The target is the addiction module antidote protein.

Target sequence: MTNVKTSRFDVAEYLTDETLINAYLNEALSDGSPSDFIQALNDVARAKGMNELAEKTGIRRESLYKTLQSEKPRFDTMLKIIDGMGLQVTLTPKASHEPLAEA

Starting nanobody binder, numbered sequentially along the chain: EVQLVESGGGLVQPGRSLTLSCAASGFTFSMRQSGWYRQAPGKQRELVAAITGVVTKYIDSVRGRFTISRDNAKNSIYLQMNSLRPEDTALYYCAREPDRSSSPTAELYWGQGTQVTVSS

Predicted structure:
Amino acid sequence: MTNVKTSRFDVAEYLTDETLINAYLNEALSDGSPSDFIQALNDVARAKGMNELAEKTGIRRESLYKTLQSEKPRFDTMLKIIDGMGLQVTLTPKASHEPLAEA
Amino acid sequence: EVQLVESGGGLVQPGRSLTLSCAASGFTFSMRQSGWYRQAPGKQRELVAAITGVVTKYIDSVRGRFTISRDNAKNSIYLQMNSLRPEDTALYYCAREPDRSSSPTAELYWGQGTQVTVSS
């Protein structure tokens, strides 16, 4: 059986506007695994430029690559990377189906 | 086990529309690169449209006519093909990248294909 191989498109080449970047990252958070989110951040970092991200975060470029290829990156480093991309993290309560309850 | 099953192909007249569907089992499409490729007899398989999360890509010859979409609830991707032309005639394959590969040449998972023929 002959395997067919084709070039895959690099999503980083298409992450060209901030609305799309934000949607891409949030879908990875909501519908992907933690590893999917780390990969999505790597894609966005490559789209924005690793050198520029390194300048904005104060993190050496080599450390950025290592972090974004890690299965278990440090959370504080991830937050610095997100901030350097011009994004902020907010936490929103999950949708609730429960009736109104007063504590 | 990863499986991809395409459907929706057929014989249509130029200018008409078709919707291709691809159902997956053994994985989700959500954040993995997936897409539609096509292959005419004697030619290499070429990308038509791809989707990763909400990011889509189209080759120039189909831009504006074809739309790729994903339905996570049905674990499926679709290709809406409008304004079909004879040059769109090909065997259309659903494909998805493997999990967690940094290899630039990693093999895609493929379906068996569904034939689209555009002829008067």
């Amino acid at each position: 059986m002959t395997n067919v191989k084709t070039s895959r498109f690099d999503v980083a080449e298409y992450l060209t506007d901030e609305t799309l970047i934000n949607a891409y990252l949030n879908e990875a958070l909501s519908d992907g695994s933690p590893s999917d989110f780390i990969q999505a951040l790597n894609d966005v970092a490559r789209a924005k430029g690793m050198n520029e991200l390194a300048e904005k975060t104060g993190i050496r470029r080599e450390s950025l690559y290592k972090t974004l290829q890690s299965e278990k990156p440090r959370f504080d480093t991830m937050l610095k990377i997100i901030d350097g991309m011009g994004l902020q993290v907010t936490l929103t309560p999950k949708a609730s189906h429960e009736p109104l309850a007063e504590a | 086990e990863v499986q991809l099953v395409e459907s929706g192909g057929g014989l249509v007249q130029p200018g008409r529309s078709l919707t291709l569907s691809c159902a997956a089992s053994g994985f989700t499409f959500s954040m993995r690169q997936s897409g539609w490729y096509r292959q005419a007899p004697g030619k290499q398989r070429e990308l038509v449209a791809a989707i990763t999360g909400v990011v889509t890509k189209y080759i120039d010859s189909v831009r504006g006519r074809f739309t790729i979409s994903r339905d996570n609830a049905k674990n499926s991707i679709y290709l809406q093909m409008n304004s079909l032309r004879p040059e769109d005639t090909a065997l259309y394959y659903c494909a998805r990248e493997p999990d967690r590969s940094s290899s630039p040449t990693a093999e895609l998972y493929w379906g068996q294909g569904t034939q689209v023929t555009v002829s008067s």

All structures and binding outcomes here are predictions drawn from computer models of the target and binder together, not measurements.

## Trial 1: T52I

The CDR2 substitution T52I scores above the starting design. Threonine only grazes target F9 and Y24, whereas isoleucine rests against target F9 and V11. Trading a hydroxyl for more hydrocarbon probably suits these nonpolar neighbors. This variant becomes the parent sequence, the best design so far and the basis for the next comparison.

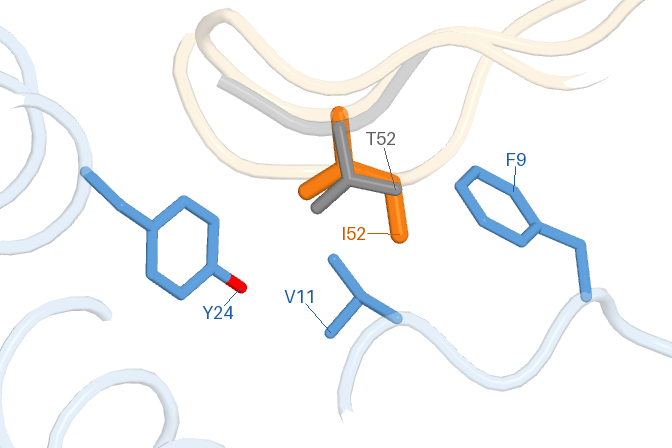
Binder T52I, with the old side chain in gray, the new one in orange, and target F9, V11 and Y24 in blue. Dashes in these pictures mark polar contacts in a single prediction; a bond that most other predictions lack is treated as absent in the text.

## Trial 2: V55Q

V55Q, also in CDR2, is a large predicted loss and is discarded. The valine nestles among target F9, V11, Y14, L20 and Y24. The glutamine variant cannot be placed reliably on the target, so its contacts are unknown, but a polar amide is plausibly costly to bury in such a hydrophobic cluster.

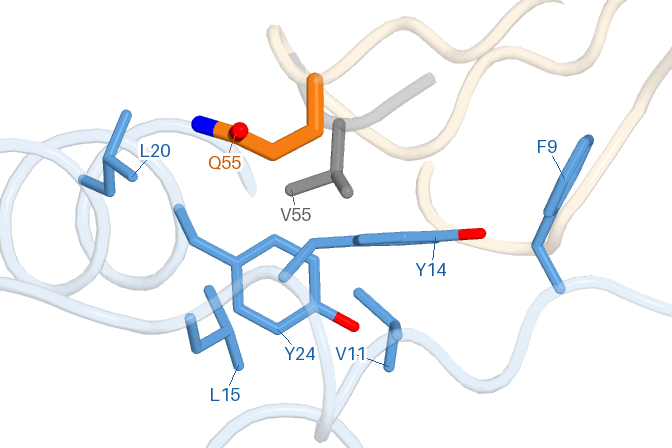
Binder V55Q with target F9, V11, Y14, L15, L20 and Y24.

## Trial 3: V54W

At the neighboring CDR2 position, V54W scores below the parent sequence and is dropped. Valine touches target A23 and Y24 while its backbone hydrogen-bonds to target E27; tryptophan reaches only target L20. Binder V55 also loses target Y24, and binder S30 switches its hydrogen bond from target D31 to D36, suggesting that the bulky ring shifts how the nanobody sits.

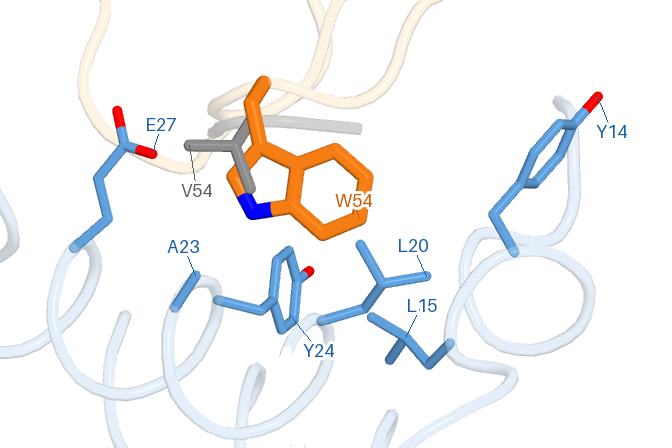
Binder V54W with target L20, A23, Y24 and E27.

## Trial 4: Q33E

Q33E in CDR1 is favored by the calculation and joins the parent sequence. Glutamine and glutamate both lie against target F9 and hydrogen-bond to its backbone, so the contacts do not explain the gain. The new negative charge may complement nearby target R8, although this model shows no salt bridge between them.

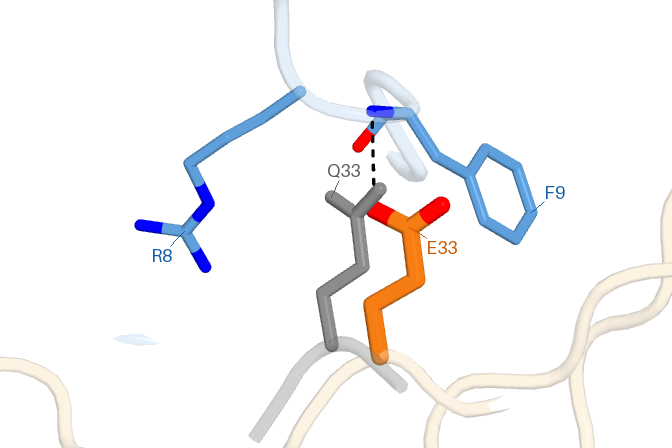
Binder Q33E beside target R8 and F9.

## Trial 5: V55L and R100N

Together, V55L in CDR2 and R100N in CDR3 are predicted to be deleterious, and neither is kept. Leucine retains target V11, L20 and Y24 and adds L15, but gives up the aromatic F9 and Y14. Asparagine removes a positive charge from near target R8 without finding a lasting partner. A poorer hydrophobic fit may outweigh any relief of repulsion, though the trial cannot separate the two substitutions.

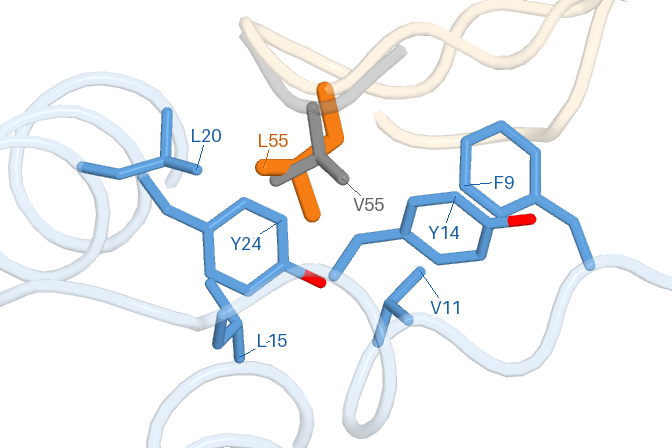
Binder V55L among target F9, V11, Y14, L15, L20 and Y24.

## Trial 6: M31V

The CDR1 substitution M31V is predicted to destabilize the complex, so methionine stays. It spans target Y24, E27, A28 and D36, while valine exchanges Y24 for target D31. Hydrogen bonds from binder E33 to target F9 and from binder N72 to target E27 also disappear. New contacts, including a salt bridge between binder E33 and target R8, do not compensate. Methionine's longer reach to the tyrosine may be what matters.

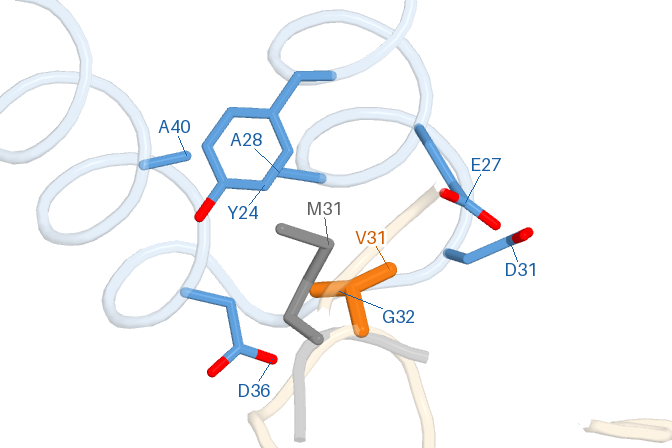
Binder M31V with target Y24, E27, A28, D31 and D36.

## Trial 7: I52K

I52K in CDR2 is disfavored by the calculation and set aside. Isoleucine contacts target F9; lysine instead runs along target V11 and Y24 and forms a salt bridge with target D43. Binder E33 and L108 pick up target R8, but binder N72 loses its hydrogen bonds to target E27 and D31. Charged groups must shed water to pair, and the new pairings apparently do not repay what is lost.

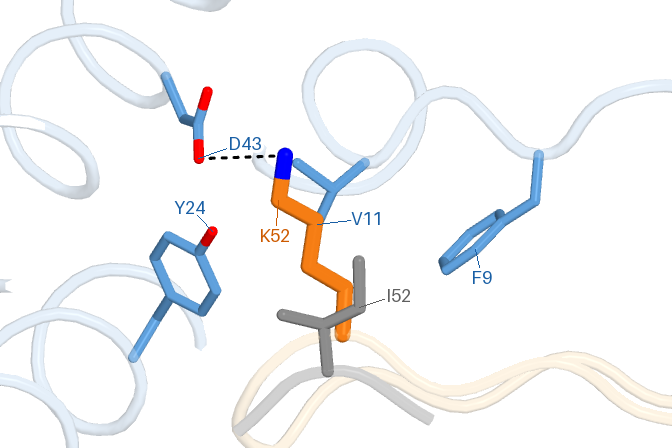
Binder I52K with target F9, V11, Y24 and D43.

## Trial 8: V55W

V55W in CDR2 scores far below the parent sequence, which keeps its valine. That residue fits among target F9, V11, Y14, L20 and Y24, whereas the tryptophan variant yields no trustworthy arrangement of the complex. The indole ring is probably too large for the space, implying that hydrophobic character alone is not enough here.

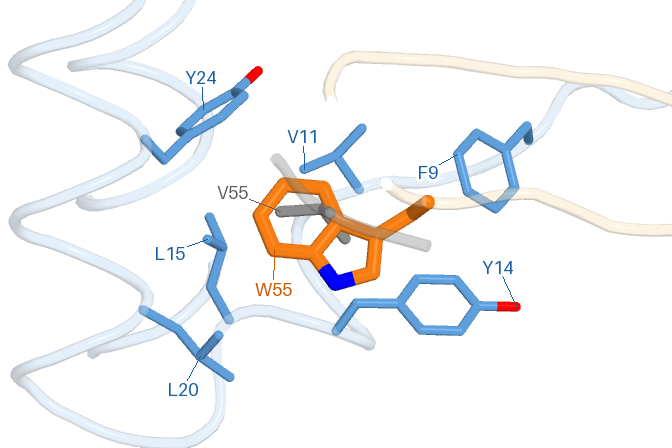
Binder V55W among target F9, V11, Y14, L15, L20 and Y24.

## Trial 9: V54F

The CDR2 substitution V54F gives a predicted loss and is not retained. Phenylalanine preserves valine's contacts with target A23, Y24 and E27 and adds L20. However, binder V55 loses that same leucine, and the hydrogen bonds from binder E33 to target F9 and binder N72 to target E27 vanish. The larger side chain seems to gain its contact at the expense of other binder residues.

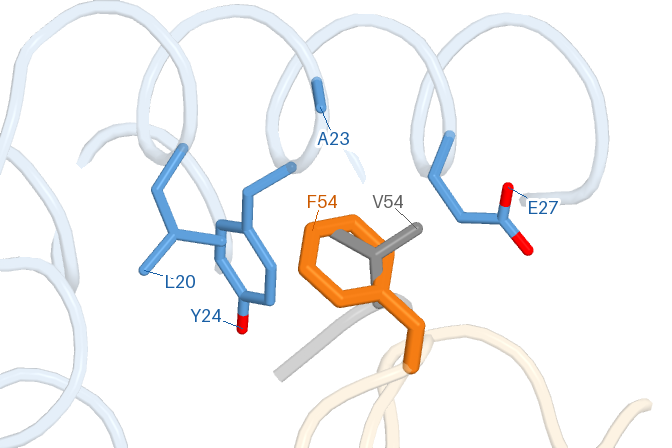
Binder V54F beside target L20, A23, Y24 and E27.

## Trial 10: R32N

R32N in CDR1 is predicted to be neutral, leaving the parent sequence unchanged. Arginine forms a salt bridge with target D36 but also sits near the like-charged target R8; asparagine has no persistent contact. Elsewhere, binder Y37 gains a hydrogen bond to target T6 and binder R100 a salt bridge to target D43, while binder S30 loses its bond to target D31. These effects may roughly cancel.

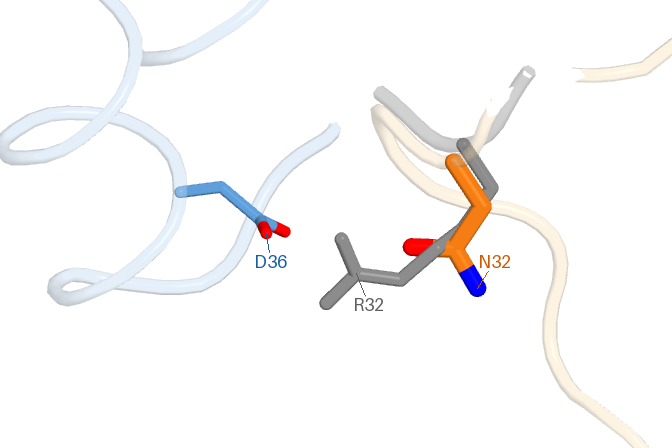
Binder R32N with target D36.

## Trial 11: A50V and P104T

Pairing A50V in CDR2 with P104T in CDR3 is disfavored by the calculation, and both are dropped. Binder position 50 meets target F9 with either side chain, while threonine loses proline's faint contact with target T6. Binder E107 gains target N3, but binder E33 loses its hydrogen bond to the target F9 backbone. Crowding around F9 is one possible cause, although neither substitution is tested alone.

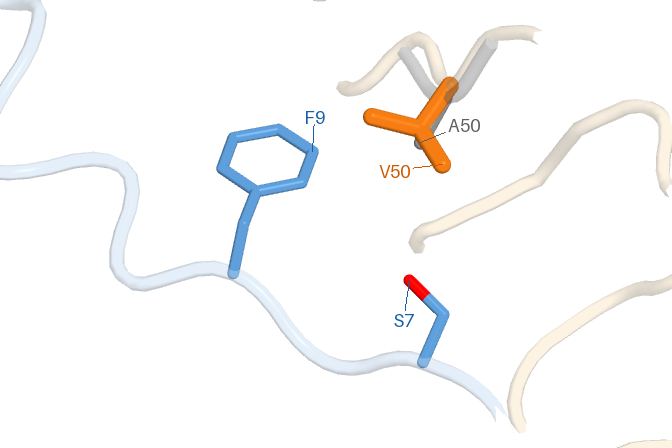
Binder A50V beside target S7 and F9.

## Trial 12: I52E

I52E in CDR2 is predicted to be strongly deleterious and is discarded. Isoleucine leans on target F9, but the glutamate variant has no dependable modeled placement from which to read contacts. A carboxylate would plausibly be unwelcome beside the nonpolar target F9 and V11, and could repel target D43, the residue that lysine reaches from this position.

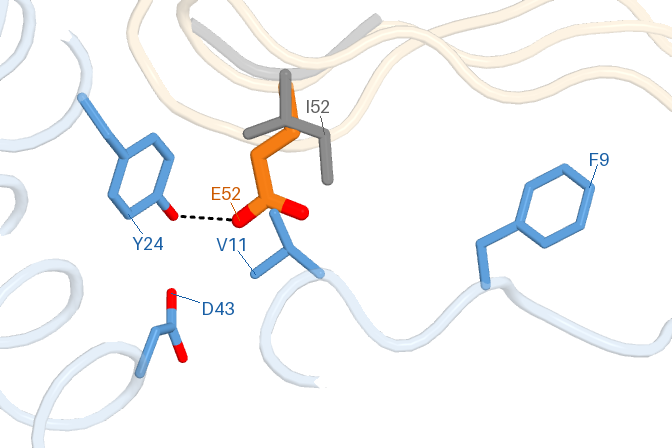
Binder I52E with target F9, V11, Y24 and D43.

## Trial 13: V54A

V54A in CDR2 scores below the parent sequence, so valine remains. Of valine's target partners A23, Y24 and E27, alanine lies against only A23, though its backbone hydrogen-bonds to E27. Binder N72 loses its own bond to that glutamate. With tryptophan and phenylalanine also disfavored, valine appears large enough to cover this helical surface yet small enough to leave its neighbors undisturbed.

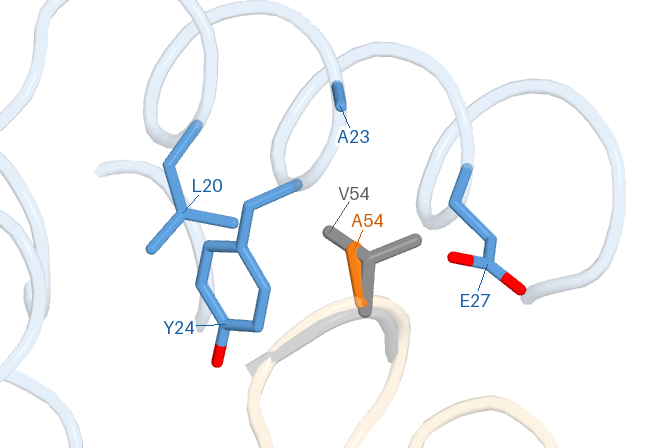
Binder V54A with target L20, A23, Y24 and E27.

## Trial 14: I52Y

The CDR2 substitution I52Y brings a large predicted loss and is not kept. Tyrosine maintains isoleucine's contact with target F9 and adds V11, while binder V55 loses target Y24. These modest changes do not account for the size of the loss, though a rigid ring with a polar tip may be hard to accommodate here.

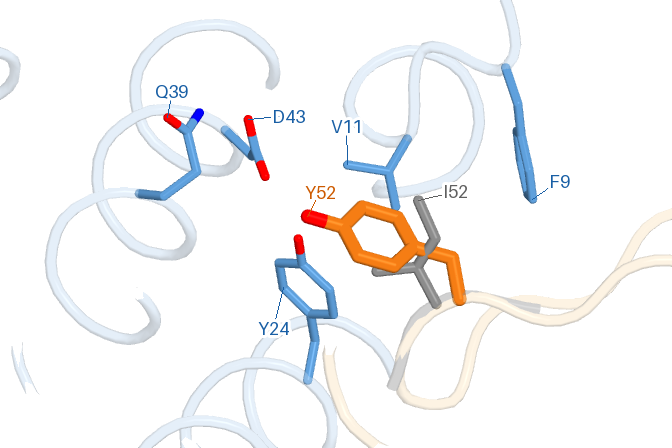
Binder I52Y with target F9, V11, Y24, Q39 and D43.

## Trial 15: E97D

E97D in CDR3 scores about level with the parent sequence, which stays as it is. Glutamate forms a salt bridge with target R8, whereas the shorter aspartate makes no consistent contact. Binder E33 also loses its hydrogen bond to the target F9 backbone. The result suggests that neither interaction is indispensable, perhaps because a negative charge remains in the vicinity of the arginine.

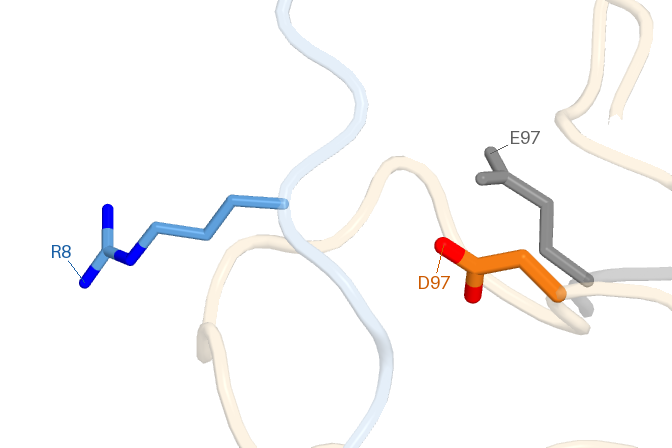
Binder E97D with target R8.

## Trial 16: G53V and L108V

G53V in CDR2, combined with L108V in CDR3, is predicted to destabilize the complex, and neither is adopted. Glycine only brushes target E27, while V53 presses against target Y24 and E27. Binder V108 reaches target T6, where leucine had no regular partner. Yet binder M31 loses target E27, binder V54 loses target A23, and binder E33 loses its hydrogen bond to target F9. The new contacts may displace more useful ones, but either substitution could be responsible.

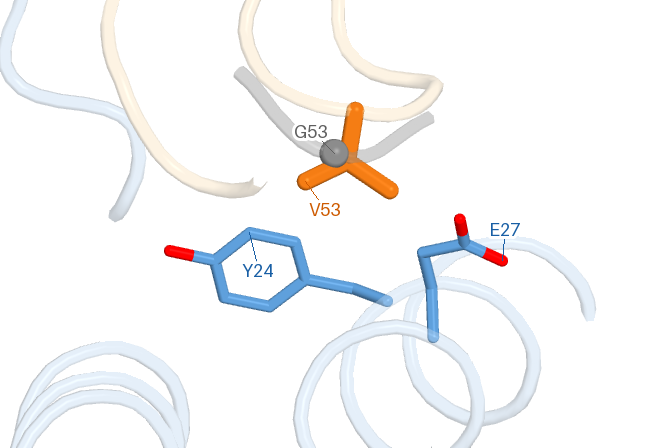
Binder G53V beside target Y24 and E27.

## Trial 17: G53A and P98K

G53A in CDR2, combined with P98K in CDR3, is predicted to stabilize the complex, and both enter the parent sequence. Alanine turns glycine's marginal touch on target E27 into contact with target Y24 and E27, without the losses seen in the previous trial. Neither proline nor lysine at binder position 98 engages the target steadily. Binder Y37 gains target T6, binder I52 gains target V11, and the backbone of binder S103 hydrogen-bonds to target R8. The methyl group may fill a small gap, and removing proline may let CDR3 rearrange, but the credit belongs to the pair.

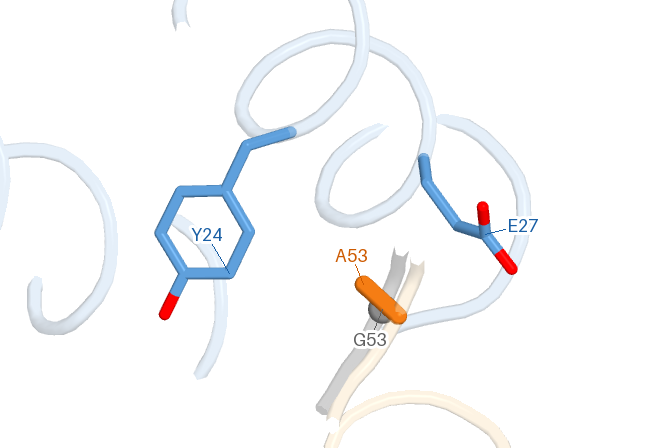
Binder G53A beside target Y24 and E27.

## Trial 18: A106V

A106V in CDR3 is predicted to be beneficial and is carried forward. Alanine touches target R8; valine instead settles against target T6, and their backbones share a hydrogen bond. Binder L108 gives up its contact with that threonine. Branched residues such as valine tend to favor an extended backbone, which may help align CDR3 with this target loop.

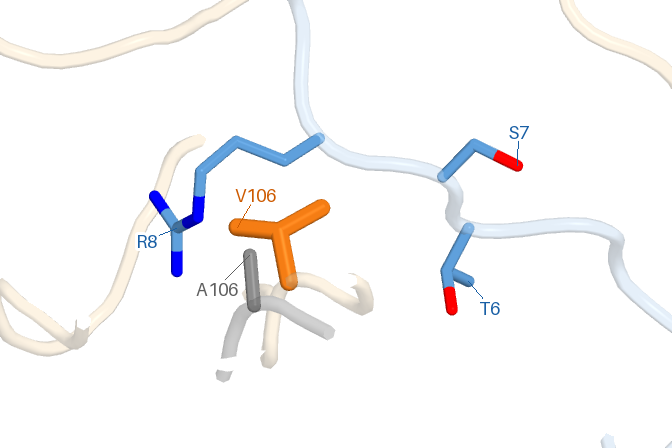
Binder A106V with target T6, S7 and R8.

## Trial 19: I52V

I52V in CDR2 is predicted to be neutral, so the parent sequence keeps isoleucine. Both side chains contact target F9 and V11, and binder V106 additionally touches target R8 in the variant. Valine resembles the original threonine in shape but matches isoleucine in outcome, suggesting that being compact and nonpolar matters more here than isoleucine's extra carbon.

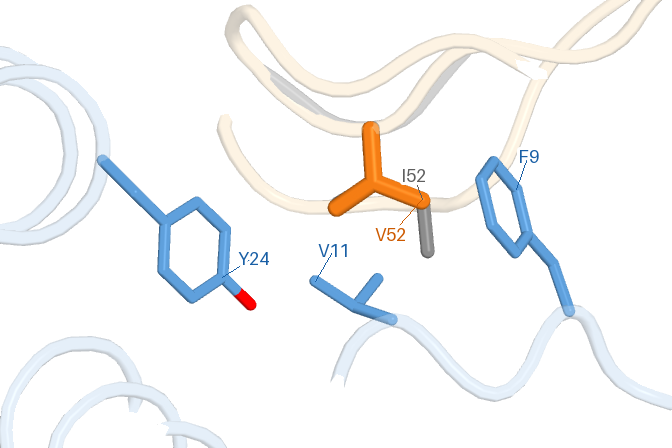
Binder I52V with target F9, V11 and Y24.

## What this target wants from a binder

The best design carries Q33E, T52I, G53A, P98K and A106V. It scores far above the starting nanobody, and its interface is predicted with moderate confidence.

Final sequence: EVQLVESGGGLVQPGRSLTLSCAASGFTFSMRESGWYRQAPGKQRELVAAIIAVVTKYIDSVRGRFTISRDNAKNSIYLQMNSLRPEDTALYYCAREKDRSSSPTVELYWGQGTQVTVSS

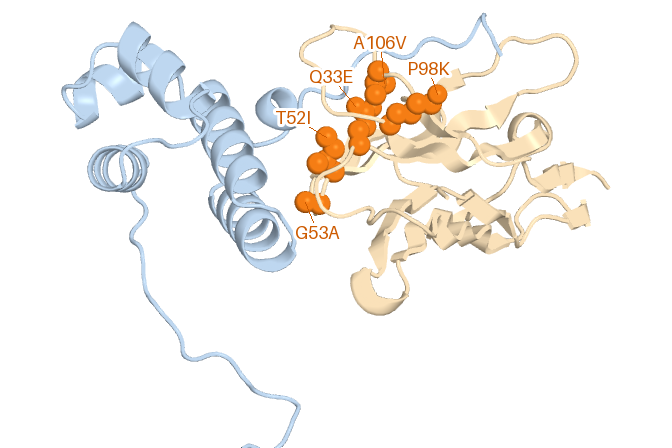
The whole final complex, with the target in pale blue, the binder in pale orange, and side chains that differ from the start as orange spheres.

The predictions favor a compact, nonpolar CDR2 against the target patch formed by F9, V11, Y14, L20, A23 and Y24. Binder position 52 does best with isoleucine or valine, and positions 54 and 55 with valine. Alanine is preferred at binder positions 50 and 53, although that evidence comes only from paired substitutions. In CDR1, the calculation favors methionine at 31, which reaches target Y24, and glutamate at 33, near target R8 and F9.

Along the target's N-terminal loop, the favored design uses the backbone of CDR3 to hydrogen-bond with target T6 and R8, with valine preferred at binder position 106. Framework residues Y37, R45 and W110 meet target V4, and binder R70 pairs with target E27 and D31, but no trial tests these positions. The salt bridges made by binder R32 and E97 can each be lost with little predicted effect.

The predictions argue against aromatic rings at binder positions 52, 54 and 55, a charge at 52, a polar amide at 55, and shorter side chains at 31 or 54. Above all, they favor modest additions that fit the hydrophobic patch while leaving neighboring contacts in place.